# A minibinder against a Streptomyces lipocalin-like domain

A methionine lay at the middle of the site, on a target strand running beside a helix with both aromatic and charged side chains. The target was a lipocalin-like domain-containing protein from Streptomyces, possibly a single domain of it, and the binder was a 93-residue minibinder. All complexes were modeled, and every binding outcome was predicted from those models rather than measured.

Target sequence: MDDQTQYRLTLLSGGRMVMEGTWFDAAVADRKFRSWIGDYSGLKDTRIVLEEQAGPAGQWLVVKTWPQETGAQ

Starting binder: NPYPAALAGEDEQEGPLKRLVLRSDSIRTIVDIRAKGGKVEIVRIRIELSERHKRRLARYIRKLARARSYRDFERRIKDLVYLLVRIREEEAQ

Modelled complex:
Amino acid sequence: MDDQTQYRLTLLSGGRMVMEGTWFDAAVADRKFRSWIGDYSGLKDTRIVLEEQAGPAGQWLVVKTWPQETGAQ
Amino acid sequence: NPYPAALAGEDEQEGPLKRLVLRSDSIRTIVDIRAKGGKVEIVRIRIELSERHKRRLARYIRKLARARSYRDFERRIKDLVYLLVRIREEEAQ
Repeated sequence: MDDQTQYRLTLLSGGRMVMEGTWFDAAVADRKFRSWIGDYSGLKDTRIVLEEQAGPAGQWLVVKTWPQETGAQ
Repeated sequence: NPYPAALAGEDEQEGPLKRLVLRSDSIRTIVDIRAKGGKVEIVRIRIELSERHKRRLARYIRKLARARSYRDFERRIKDLVYLLVRIREEEAQ
């Protein structure tokens, strides 16, 4: 069965997507999330969003963001 | 040949990157990267740019395609991302 969970990082600058990558390993995706913070925090208005594909039909759910959202669930 | 261990570098990258999409409002650059058995391969590069920026961005895309390790690939990706954002900011001026 190839029902492996996928993880997606999205890099935004100035409110617009610049780069996106996907992985199958949660630990790898988490490491990339942190490395992208270090690599890309110098861009204007950087946001990094980590998502997990856990919903049916490829639904992507936000796991965490950087910078952290105040009052986010 | 791609080097799985070398491409993984110090973090032993085994979660392959399926697709890397680079995009800006004034420049559309699509780099299709496919994963095969825990490895990352660049299988297609398509560049759709204004003529003003075509040579500049194309040079970086060629450097990306020639990366020797995954850490080298990520370094070259970083350079390309900063260039894309800079070009977008220049055009907004």

Strand 1 of the starting binder paired with the target's backbone at Val18, Glu20 and Thr22. Binder helix 3 lay across the target's Met19, Tyr40 and Leu43, with polar contacts at either end. Each variant carried one swap and was compared with the reference, meaning the best design up to that point.

## The paired strand and the neighboring helix

Binder Val21 to Trp, on strand 1, left the prediction about level. Both residues made a backbone hydrogen bond with target Glu20, and the large indole added no packing. Elsewhere, binder Tyr70 gained a hydrogen bond to target Lys32, while contacts with target Trp23, Thr22 and the Ser13 side chain were lost. The starting design remained the reference.

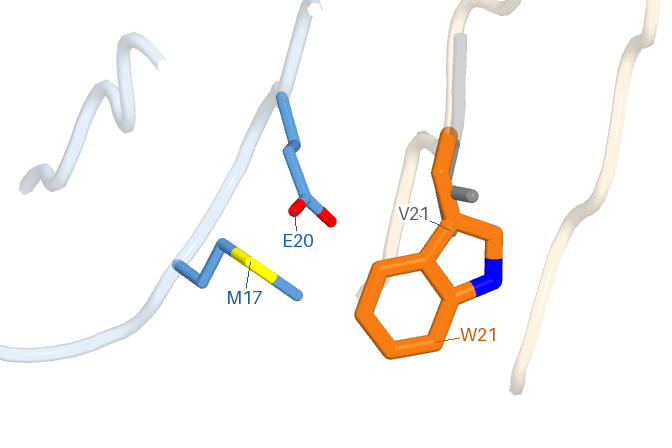
Binder Val21 to Trp, with the old side chain in gray, the new one in orange, and target Met17 and Glu20 in blue. These views use one predicted model apiece and draw its polar contacts as dashes; the description keeps to bonds found in a majority of the models.

On binder helix 3, Lys78 to Arg was neutral in the calculation. Arginine rested against target Asp39 and Tyr40 as lysine had, and added a salt bridge to Asp39. Surface ion pairs compete with water, which may explain why this one made little difference. Lysine stayed.

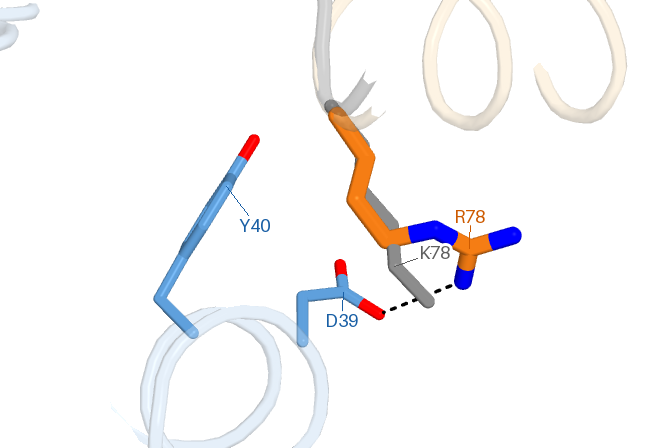
Binder Lys78 to Arg beside target Asp39 and Tyr40.

Binder Lys18 to Leu, on strand 1, gave a predicted gain. Lysine had hydrogen-bonded to target Gln6, paired through its backbone with Thr22 and leaned on Phe24. Leucine instead settled against target Trp23, and the binder shifted. Its Leu17 and Arg19 took up backbone bonds with target Thr22 and Glu20, respectively, while its Val21 left Glu20 and packed against Met17. Binder Leu22 and Arg23 lost their packing with target Met19 and Met17.

An aliphatic side chain plausibly suited the indole of Trp23 better than a charged one, although this could not be separated from the altered strand pairing. Leu18 was carried forward.

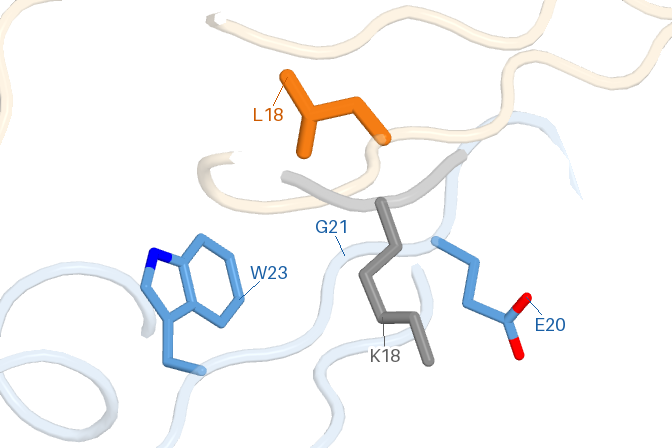
Binder Lys18 to Leu near target Glu20, Gly21 and Trp23, with the old binder laid onto the new pose.

## Strand 1 and positions away from the contact surface

The calculation was indifferent to Lys39 to Arg on binder strand 3. Neither residue held a lasting contact with the target. Elsewhere, binder Leu18, Leu20 and Glu89 gained packing with target Trp36, Val18 and Lys44, respectively, while binder Leu20, Ile77 and Val81 came away from target Met19. These changes may have offset one another, and the swap was not kept.

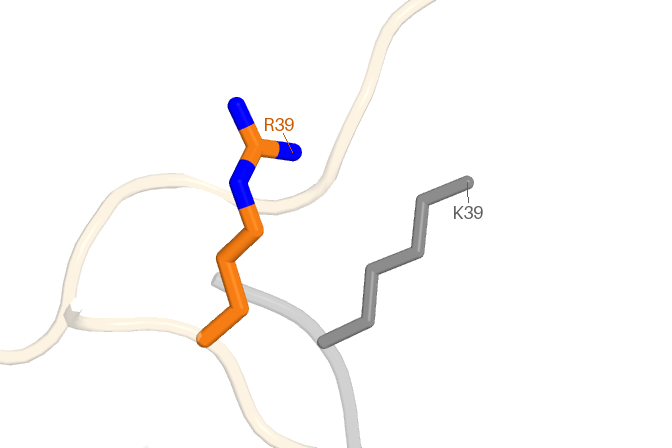
Binder Lys39 to Arg, with no target residue near enough to draw.

Binder Val21 to Met produced no clear predicted change. In this reference, valine lay against target Met17 and made a backbone bond with Val18. Methionine did the same, its extra length finding no further partner, and valine was retained.

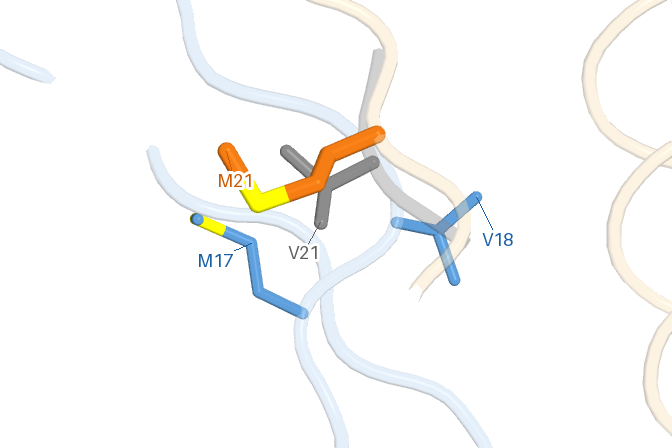
Binder Val21 to Met alongside target Met17 and Val18.

Leu49 to Ala, in a binder loop, was favored by the calculation. Neither side chain engaged the target consistently. A hydrogen bond to the backbone of target Arg16 appeared at binder Arg88, while the backbone of binder Arg23 lost its bond to Arg16. These contacts did not explain the gain, though a smaller residue may have let the binder settle differently. Ala49 joined Leu18 in the reference.

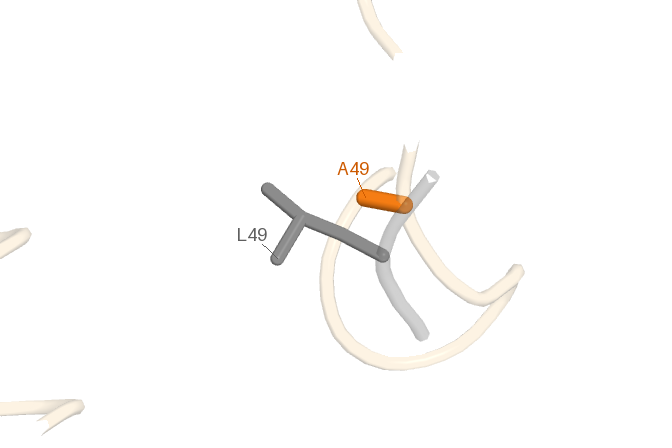
Binder Leu49 to Ala, with the old binder laid onto the new pose and no target residue close enough to draw.

## Arginines facing the target's strands

Binder Arg23 to Leu, on strand 1, brought a predicted loss. Arginine had packed against target Met17 in this reference and made a backbone hydrogen bond with Val18. Leucine preserved the packing but lost the bond, and a new salt bridge between binder Glu10 and target Lys32 apparently did not compensate. Because leucine has the same backbone groups, the effect was probably indirect, through the way this end of the strand lay. Arg23 was kept.

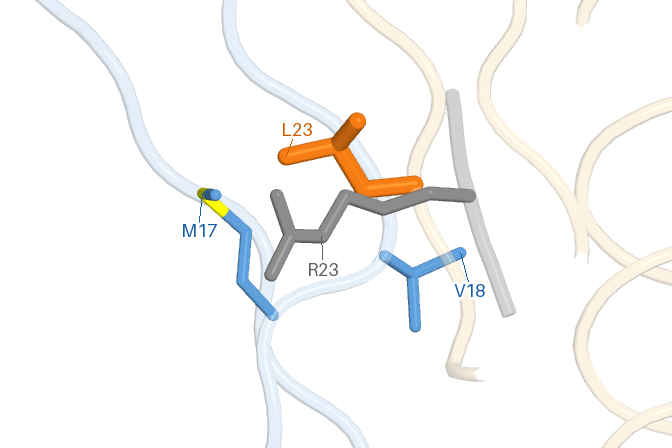
Binder Arg23 to Leu next to target Met17 and Val18.

The calculation disfavored Arg88 to Leu on binder helix 3. Arginine had hydrogen-bonded to the backbone of target Ser13 and Arg16 while also resting against Arg16. Leucine kept only the packing. Its side chain cannot donate hydrogen bonds, so the swap likely removed an anchor for this end of the helix. The reference stood.

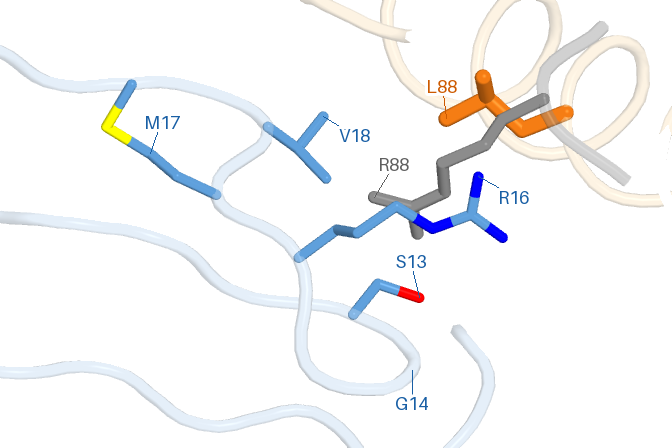
Binder Arg88 to Leu among target Ser13, Gly14, Arg16, Met17 and Val18.

## Helix 3 and the rest of the binder's sheet

Binder Tyr70 to Asp, at the other end of helix 3, came out about even in the calculation. Tyrosine had both packed against target Lys32 and hydrogen-bonded to it, whereas aspartate formed a salt bridge. The two ways of engaging the lysine seemed comparable, and tyrosine stayed.

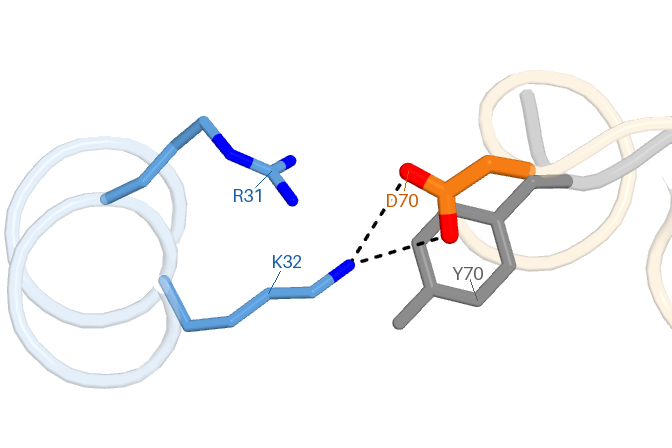
Binder Tyr70 to Asp near target Arg31 and Lys32.

Ile33 to Tyr, on binder strand 2, yielded a predicted gain. Isoleucine had made no persistent target contact, and tyrosine only grazed target Trp23. Binder Leu18, however, gained packing against target Phe24. The larger ring may have helped by supporting the nonpolar cluster around these aromatics, since its own contact was so light. Tyr33 was carried forward with Leu18 and Ala49.

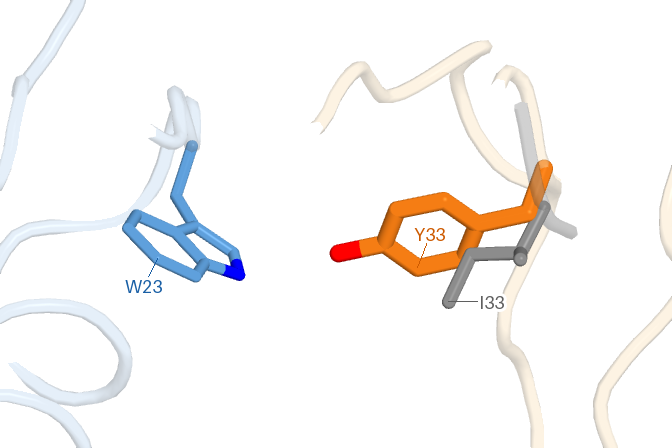
Binder Ile33 to Tyr beside target Trp23.

Repeated on this new reference, binder Lys39 to Arg again made no appreciable difference to the prediction. The swap conserved charge at a position that still had no stable target partner, and it was set aside.

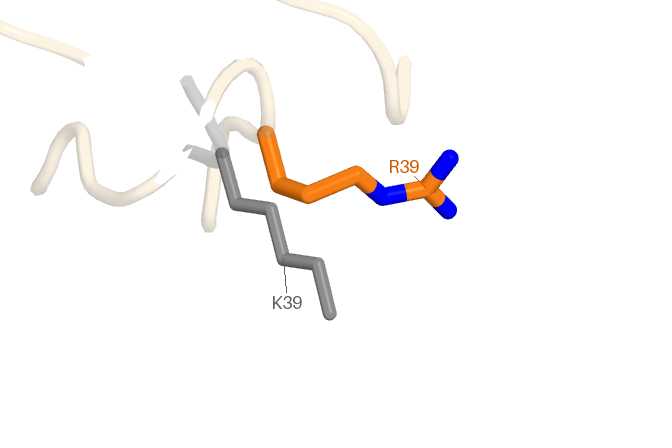
Binder Lys39 to Arg, with no target residue within drawing range.

## Around the target's Glu20, Lys32 and Asp39

Binder Val21 to Glu was neither favored nor disfavored by the calculation. Valine was by now paired with the backbone of target Glu20 again, and glutamate kept that bond while bringing a like charge close. Water and side-chain flexibility may have softened the repulsion. Valine remained.

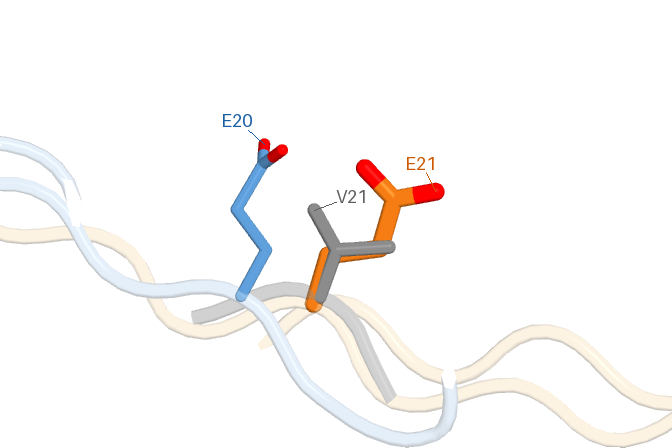
Binder Val21 to Glu opposite target Glu20.

Shortening binder Glu74 to Asp, on helix 3, left the computed outcome essentially unchanged. The shorter acid still formed the salt bridge with target Lys32, although binder Tyr70 lost its hydrogen bond to that lysine. Either acid appeared adequate, and the reference kept glutamate.

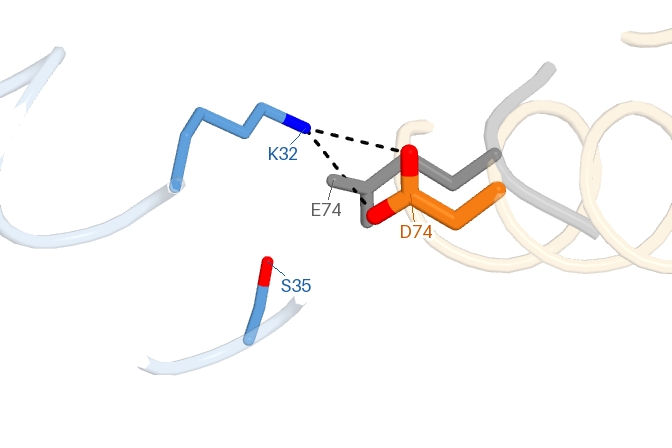
Binder Glu74 to Asp with target Lys32 and Ser35.

Binder Lys78 to Asn showed neither a predicted gain nor a loss. Asparagine stayed against target Tyr40 but no longer reached Asp39, suggesting that the positive charge and the Asp39 contact contributed little here. The swap was not adopted.

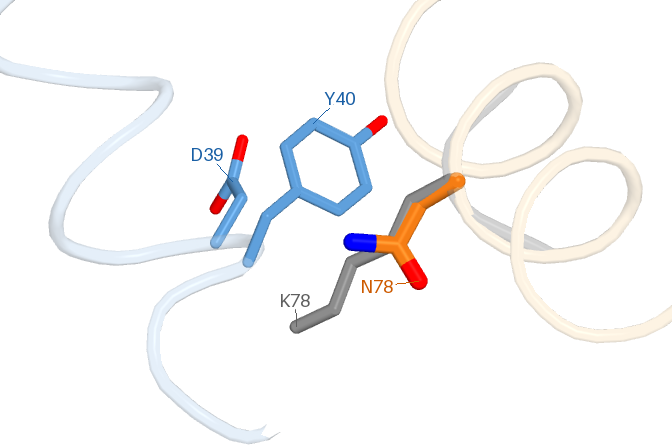
Binder Lys78 to Asn near target Asp39 and Tyr40.

With binder Val21 to Lys, the prediction held steady. The backbone bond to target Glu20 persisted, and no salt bridge formed despite the opposite charges. Together with the tryptophan, methionine and glutamate variants, this suggested that the position worked mainly through its backbone. The reference was unchanged.

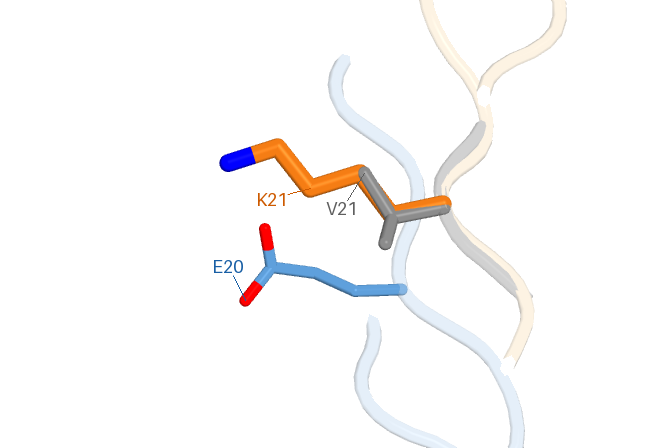
Binder Val21 to Lys across from target Glu20.

Binder Lys78 to Val ranked level with the reference in the calculation. Valine packed against both target Asp39 and Tyr40, while binder Tyr82 lost its hydrogen bond to the Asp39 backbone. Every residue tried at position 78 had kept contact with Tyr40, which may account for the tolerance. Lysine was retained.

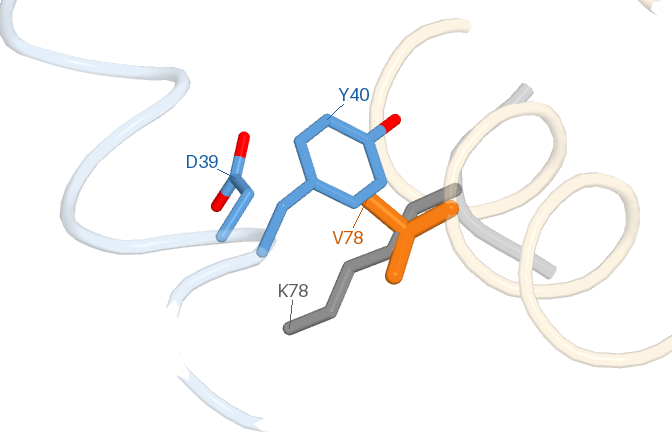
Binder Lys78 to Val alongside target Asp39 and Tyr40.

## The interface as a whole

The best design combined Lys18 to Leu, Leu49 to Ala and Ile33 to Tyr. It showed a large predicted gain over the start, and its interface was modeled with confidence.

Final binder: NPYPAALAGEDEQEGPLLRLVLRSDSIRTIVDYRAKGGKVEIVRIRIEASERHKRRLARYIRKLARARSYRDFERRIKDLVYLLVRIREEEAQ

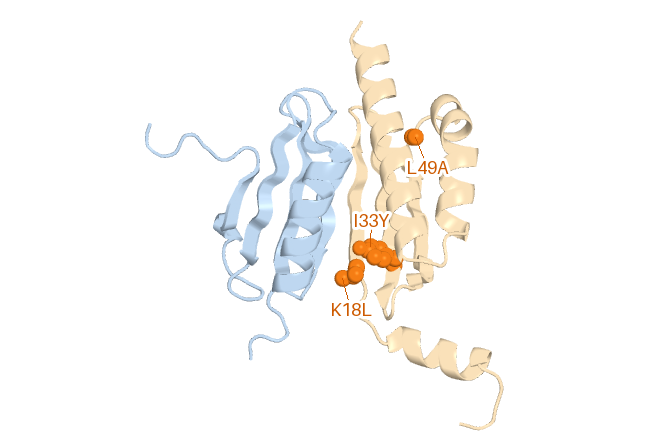
The whole final complex, with the target in pale blue, the binder in pale orange, and side chains that differ from the start as orange spheres.

The predictions favored a binder strand paired with the target's backbone, with binder Arg19, Val21 and Arg23 meeting target Thr22, Glu20 and Val18, respectively. Beside target Trp23 and Phe24, they preferred nonpolar leucine to lysine at binder position 18 and tyrosine to isoleucine at 33. They also preferred a small alanine at loop position 49, for unclear reasons.

In the favored model, binder Leu20, Leu22, Ile77 and Val81 surrounded target Met19, while binder Val81, Tyr82 and Val85 covered the patch formed by target Tyr40, Leu43 and Val18. These contacts suggested a need for hydrophobic side chains, although the positions were never varied. At the edges, binder Asp25 and an acid at 74 complemented target Arg16 and Lys32, and either tyrosine or aspartate served at 70. Binder positions 21 and 78 accepted widely different side chains.

The predictions favored keeping arginine at binder positions 23 and 88 and avoiding leucine there, since it preserved packing but gave up hydrogen bonds to the target's backbone.